# Side-chain replacements in an antibody Fv against a HicB-like antitoxin

The surface covered by this antibody Fv comprised three parts of its target, a HicB-like antitoxin domain-containing protein from Eubacteriales: the N-terminal strand, a helix end with its following loop, and the aromatic-rich C-terminal tail. All structures and binding effects described here were computed, and none was measured.

Target sequence: MKFIYPAVFSKTDDGSYQGYFPDLECCYAKGDTLEDAVDDANEAAYNWISLELSEEDCSLPSVSDISDMNLKEGDIVRNISVNIRFYEGWDE

Starting design: VH: QVQLQQSGPRLVRPSQTLSLTCAISGDSITKGLLAWSWIRQSPSRGLEWLGRTWYNIGWINDYAVSVKSRITVNPDTSRNQFTLQLNSVTPEDTALYYCARLTIGRSAFDIWGQGTLVTVSS VL: QSALTQPASVSGSPGQSITISCTGTSSDVRIINYVSWYQQHPDKAPKVLLYEATKRSSGVSSRFSGSKSGNTASLTISGLQAEDQADYHCSSLLSSSSIVFGGGTKLTVL

Predicted complex (target, then binder):
């Protein structure tokens, strides 16, 4: 099953990138390039969602609209896609 | 606390459309991995899953084969509720109708509405 | 005919253990991996007891336990009490996008 959450990336003083997810609390990403930070965000979101599903919480956050985000100048928004299999042996 | 509150008419004539509403409190209809479902119960068929609506990248509807030609389940995000429409009803559609929240990751109905007995009769 | 078969009724005395079965009508063992169990008292909505065949829902007594073997999932109630008298339903996936219920089991506490 595929999930999409927006992540917000910003350039740091050393020229690298950091990212966070408005809808995934305490889910962060970083990388030397934007593409590396996006790849790291994919892994971070996968781990975050996997951990959330292992807890007693059985739902995921609603997805924020970009118009509701408090973006700063220079911020870059990318949609992060995560694939998770729920039903072992079933066609999904 | 998440609660489901049902509303709608209790008597429907044959060939008409059965229409029920389920209002959600304490949760958002757009939360991931939650499917908003309709289930009915009768002495002859027991519990029967009818269908669901749920949000993932867009709205998804899944319907039981037995009713697929007659059923529609519609979300209403502004009112945080969802509806059942069952067209062309017959007396065999007489049942106790429930809305329920399915947790997709667990495949379990963990929150149920109070039930609405709908009689299809002349 | 439902894809899940339950006995129509079971009975037991207070303090005993009883088991209710939920068997797939095909040889496809995948159907019981995602079995959930519900307790329903008269004039009330069902309440989830177990999910994924063996896992207890939050707040459910440890007297309720689940197991699976072959094409059968089982609900066991230990230390049977008068308030356990109810209807019990199993459900599972029929496909990745479709759900089925068993026919239900009436438990009588003698």

Numbering runs sequentially along each chain. Binder residues are marked heavy or light, and unmarked residues belong to the target. The starting design served as the first lead.

## 1. Light Y34W

Relative to the current lead, light Y34W sharply lowered predicted affinity. The CDR-L1 tyrosine had packed against Y87 and W90 and hydrogen-bonded to the E88 backbone. Tryptophan is larger and lacks the hydroxyl, which may have mattered, but the design yielded no reliable pose.

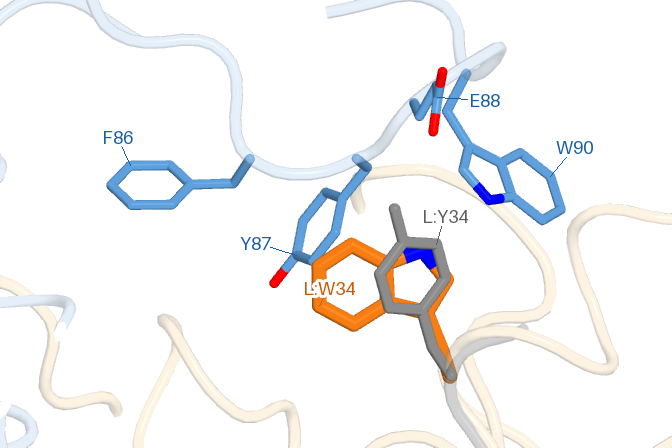
Light Y34W laid onto the earlier pose, with the old side chain gray, the new one orange and target F86, Y87, E88 and W90 blue. In every panel, a dashed line is a polar contact in that particular model; the text follows the consensus of the predictions, so the two can differ.

## 2. Heavy S28T and heavy G32M

With heavy S28T and heavy G32M, interaction with the target was predicted to be disfavoured. In CDR-H1, heavy 28 still only grazed S62, while the methionine kept the backbone bond to L60 and added packing on F3 and L60. The light chain lost contacts with G89, W90 and D91, although light S96 gained one with W90. Neither replacement could be blamed alone.

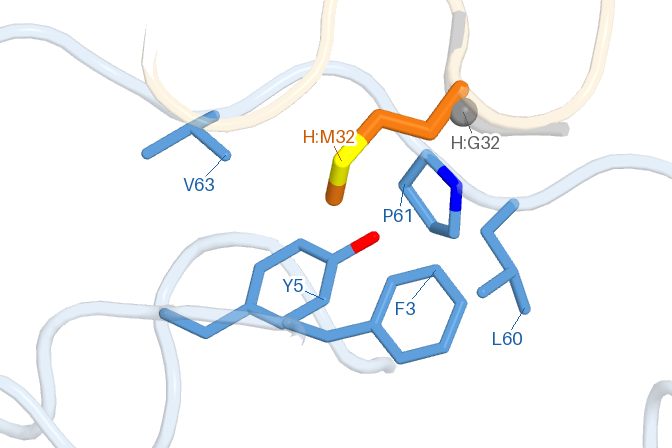
Heavy G32M with target F3, Y5, L60, P61 and V63.

## 3. Heavy S28F and light L93K

Following heavy S28F and light L93K, the Fv was expected to bind far more weakly. Heavy S28 had scarcely reached S62, whereas light L93, in CDR-L3, had rested against Y87 and W90. A charge beside those rings was a plausible cost, but the replacements were not separated and no dependable pose emerged.

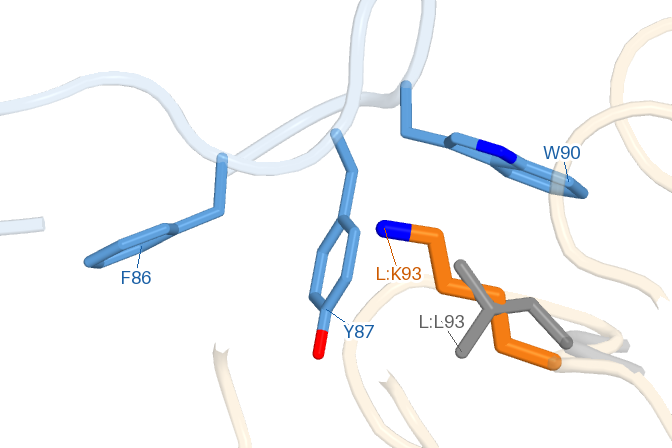
Light L93K laid onto the earlier pose, with target F86, Y87 and W90.

## 4. Light Y34G

Light Y34G resulted in a large loss of predicted binding. The complex could not be modelled with confidence, but glycine offers neither a ring for Y87 and W90 nor a hydroxyl for the E88 backbone. Together with the tryptophan result, this suggested a specific fit for tyrosine.

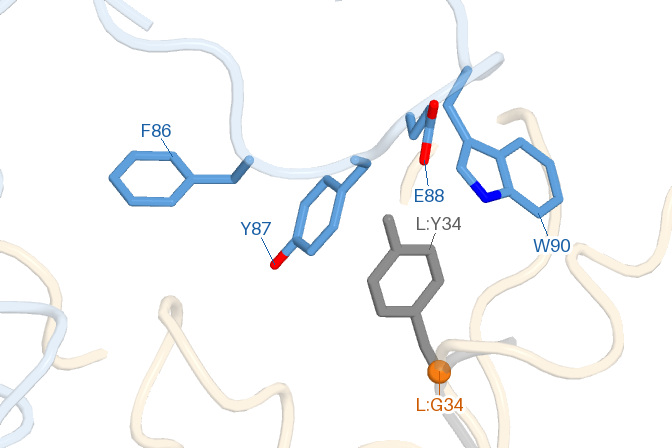
Light Y34G laid onto the earlier pose, with target F86, Y87, E88 and W90.

## 5. Heavy L33W

The modelled grip loosened greatly with heavy L33W. This CDR-H1 leucine had touched M1, F3, L53, L60 and F86, a hydrophobic cluster joining all three parts of the surface. Tryptophan was probably too bulky for it, although no trustworthy pose was available to show this.

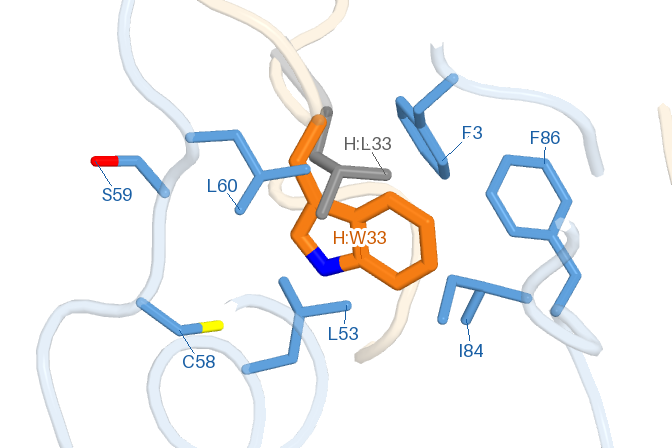
Heavy L33W with target residues including F3, L53, L60 and F86.

## 6. Heavy T103V and light L93V

The design carrying heavy T103V and light L93V was predicted to bind much more loosely than the current lead. Heavy T103, in CDR-H3, had only brushed C58, while light L93 had packed against Y87 and W90. The shorter valine may have failed to reach those rings, but with paired replacements and an uncertain pose the cause remained open.

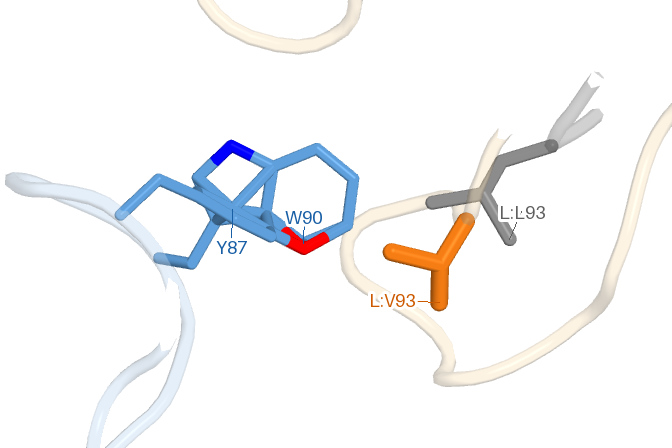
Light L93V with target Y87 and W90.

## 7. Heavy A108K

Against the current lead, heavy A108K raised predicted affinity. The CDR-H3 alanine had made no lasting contact, whereas lysine formed salt bridges with E56 and D57, its length and positive charge apparently suiting this acidic loop. Heavy R106 also gained a hydrogen bond to the L53 backbone and light Y51 packed against E56, although heavy D110 now lay near the like-charged D57. This design became the current lead.

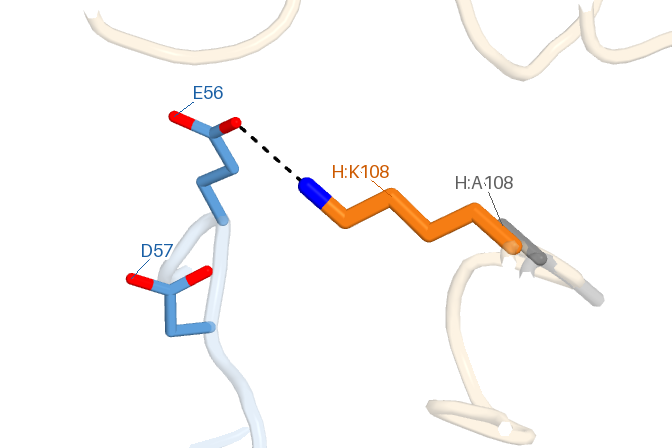
Heavy A108K with target E56 and D57.

## 8. Heavy S107V and heavy D110S

With heavy S107V and heavy D110S, both in CDR-H3, the computed interaction was favoured. Valine packed against Y87, which serine had hardly touched, and heavy S110 made no steady contact but removed the negative charge near D57. Added hydrophobic contact, relieved repulsion or both could have been responsible. The pair was carried forward.

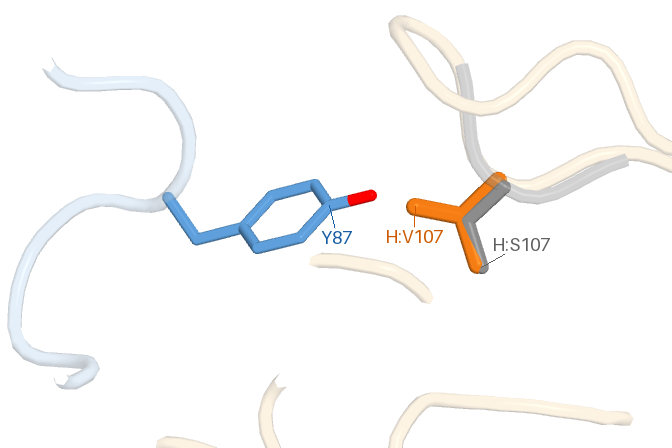
Heavy S107V with target Y87.

## 9. Heavy N56W

After heavy N56W, the Fv was predicted to bind much more weakly. The CDR-H2 tryptophan retained the asparagine's hydrogen bond to the K2 backbone and packed against M1, K2, F3 and L60, while heavy L33 lost contact with S59. These contacts did not explain so large a decline.

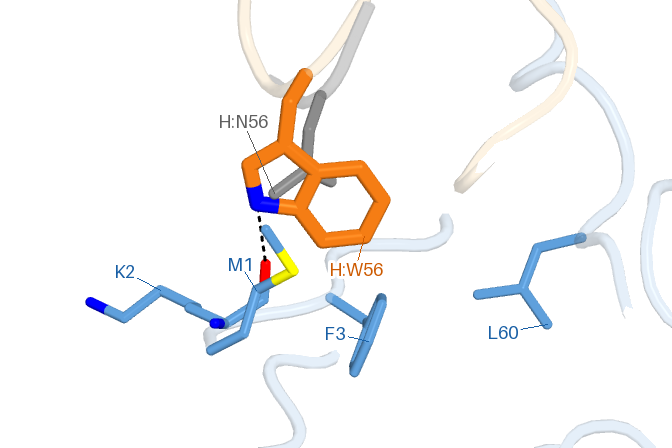
Heavy N56W with target M1, K2, F3 and L60.

## 10. Light L93W

Introducing light L93W brought a loss of computed binding. Tryptophan kept the leucine's contact with Y87 but not with W90, and light R30 lost its hold on G89 and W90. The large ring seemingly disturbed the fit of the tail, outweighing a hydrogen bond gained between heavy R106 and the E56 backbone.

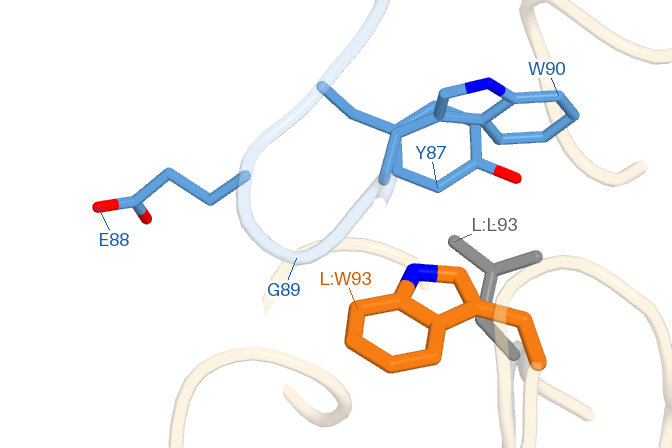
Light L93W with target Y87, E88, G89 and W90.

## 11. Light S96N

The predicted grip of the light S96N design loosened. The CDR-L3 serine had hydrogen-bonded to the D91 backbone, whereas asparagine found no stable partner. The short hydroxyl probably suited that geometry better, and new packing of light S95 on W90 did not appear to compensate.

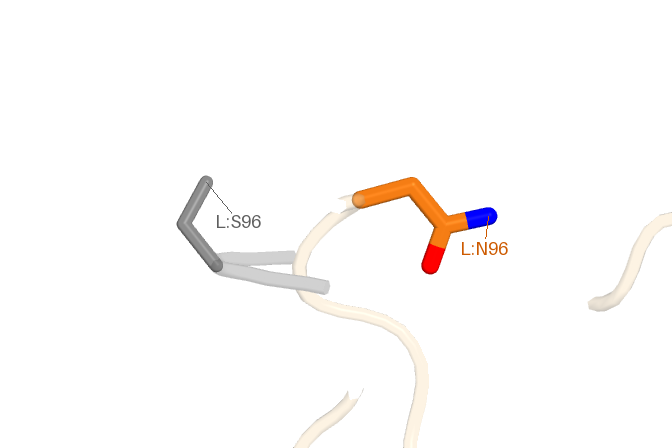
Light S96N with the old binder laid onto the new pose and no target residue near enough to draw.

## 12. Light R30K and light Y51R

With light R30K and light Y51R, binding was expected to be far looser than in the current lead. In CDR-L1, lysine still touched G89 but lost the arginine's hydrogen bond to that backbone and its packing on W90. At framework position light 51, a salt bridge to E56 replaced packing against it, and heavy L33 lost S59. Losing the flat guanidinium group beside W90 may have been costly, though neither replacement was tested alone.

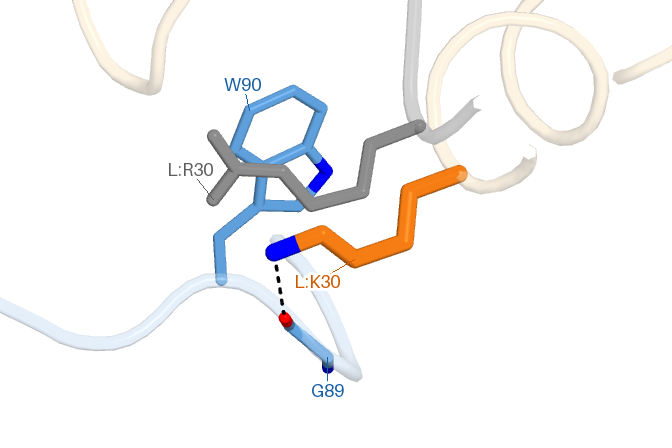
Light R30K with target G89 and W90.

## 13. Heavy G105V

Compared with the current lead, heavy G105V increased modelled affinity. The CDR-H3 glycine had only skimmed C58, while valine packed against both C58 and F86, presumably filling a nonpolar gap between loop and tail. Heavy R106 gained a hydrogen bond to the E56 backbone, although heavy L33 lost S59 and heavy T103 lost C58. This design became the current lead.

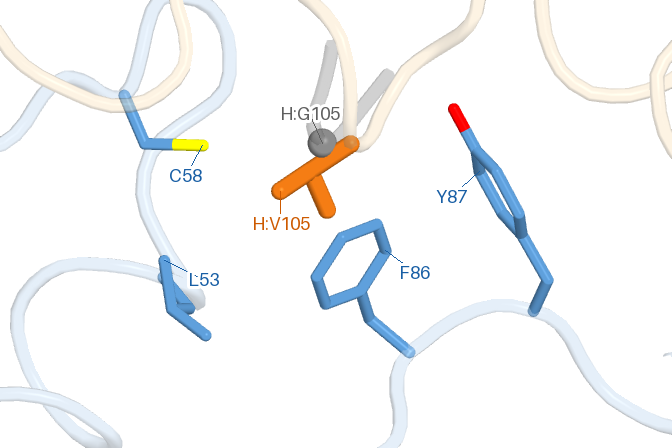
Heavy G105V with target L53, C58, F86 and Y87.

## 14. Heavy V105N

Under heavy V105N, the predicted interaction was disfavoured. Asparagine kept the contact with F86 but gave up C58. Heavy L33 picked up C58 and S59, while heavy N56 lost F3 and heavy T103 lost D57. A polar amide seemed less suited to this nonpolar site, and valine was retained.

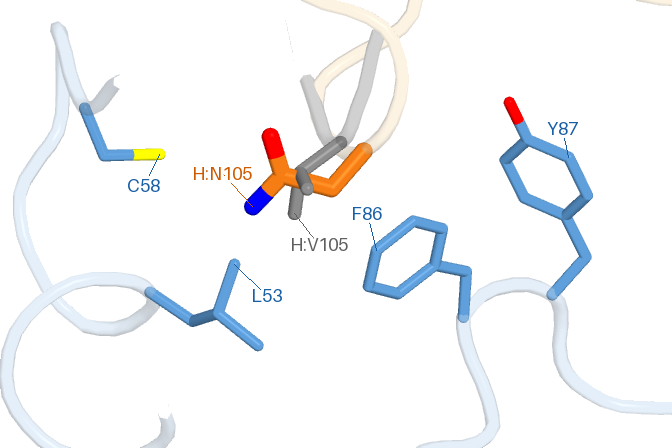
Heavy V105N with target L53, C58, F86 and Y87.

## 15. Light S57P

Following light S57P, the Fv was expected to bind about as strongly as before. Proline removed the CDR-L2 serine's hydrogen bond to E56, but neighbouring light S58 formed one, possibly offsetting the loss. The current lead was unchanged.

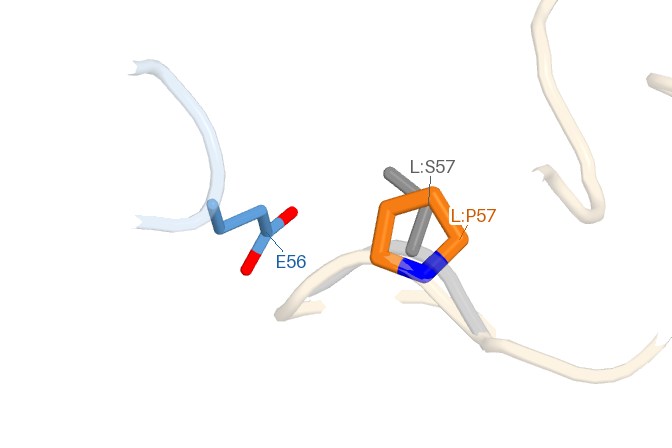
Light S57P with target E56.

## 16. Heavy G32L

Heavy G32L produced essentially no change in predicted binding. Leucine preserved the backbone bond to L60 and added packing on F3 and L60, and heavy L33 gained M1. The position thus appeared to tolerate a larger side chain without profiting from it, and glycine was kept.

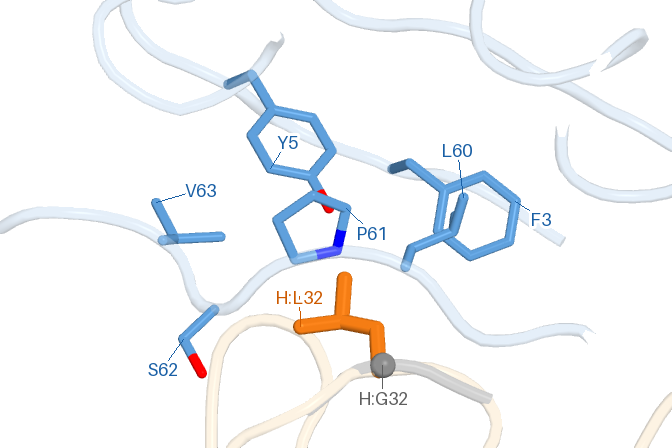
Heavy G32L with target residues including F3, Y5, L60 and P61.

## 17. Heavy T103H and light S57R

The modelled grip loosened greatly with heavy T103H and light S57R. Histidine kept the threonine's contact with D57, packed against C58 and bonded to its backbone, while the arginine lost the serine's hydrogen bond to E56. Heavy L33 and heavy R106 gained packing, but heavy V105 lost C58 and heavy R106 lost its bond to the S54 backbone. Histidine may have crowded its neighbours, although its effect was not isolated. Neither replacement was kept.

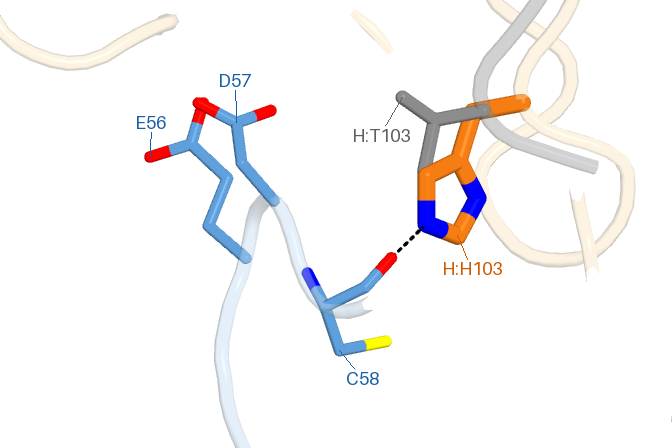
Heavy T103H with target E56, D57 and C58.

## The final design and the preferences of the target

Design 13 was the best overall, carrying heavy G105V, S107V, A108K and D110S, all in CDR-H3. It was predicted to bind far better than the starting design, and its interface was modelled with confidence.

Final design: VH: QVQLQQSGPRLVRPSQTLSLTCAISGDSITKGLLAWSWIRQSPSRGLEWLGRTWYNIGWINDYAVSVKSRITVNPDTSRNQFTLQLNSVTPEDTALYYCARLTIVRVKFSIWGQGTLVTVSS VL: QSALTQPASVSGSPGQSITISCTGTSSDVRIINYVSWYQQHPDKAPKVLLYEATKRSSGVSSRFSGSKSGNTASLTISGLQAEDQADYHCSSLLSSSSIVFGGGTKLTVL

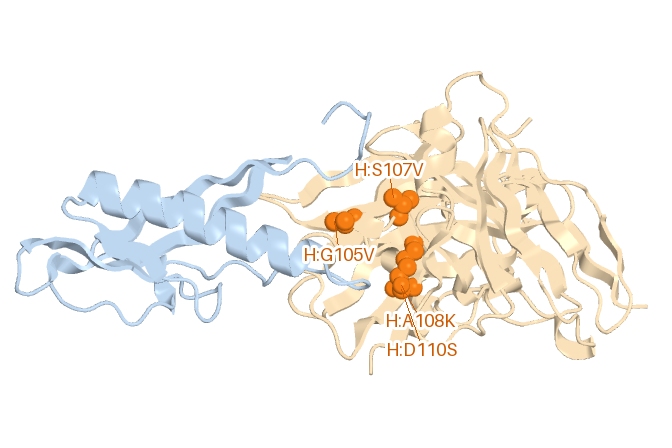
The final complex, with the target pale blue, the binder pale orange and side chains differing from the start as orange spheres.

At the acidic loop, the predictions favoured a long, positive side chain at heavy 108 to meet E56 and D57, alongside heavy R106, which bonded to the backbone from L53 to E56. At the hydrophobic centre they favoured aliphatic residues of moderate size: leucine at heavy 33 against F3, L60 and F86, and valine at heavy 105 against C58 and F86. Valine at heavy 107, against Y87, and a neutral residue at heavy 110 were favoured as a pair.

Along the tail, the preferred designs kept tyrosine at light 34 and leucine at light 93 against Y87 and W90, with arginine at light 30 beside G89 and W90. Serine was preferred to asparagine at light 96, although its bond to D91 was not evident in the final model. Heavy N56 held the N-terminal strand through the K2 backbone, and heavy 30 to 32 supplied backbone hydrogen bonds to L60 and S62.

The predictions argued against tryptophan at heavy 33, heavy 56, light 34 or light 93, against removing the light 34 ring, and against a polar amide at heavy 105. Extra contacts alone were an unreliable guide, and the favoured side chains were those that appeared to match their site in both size and chemistry.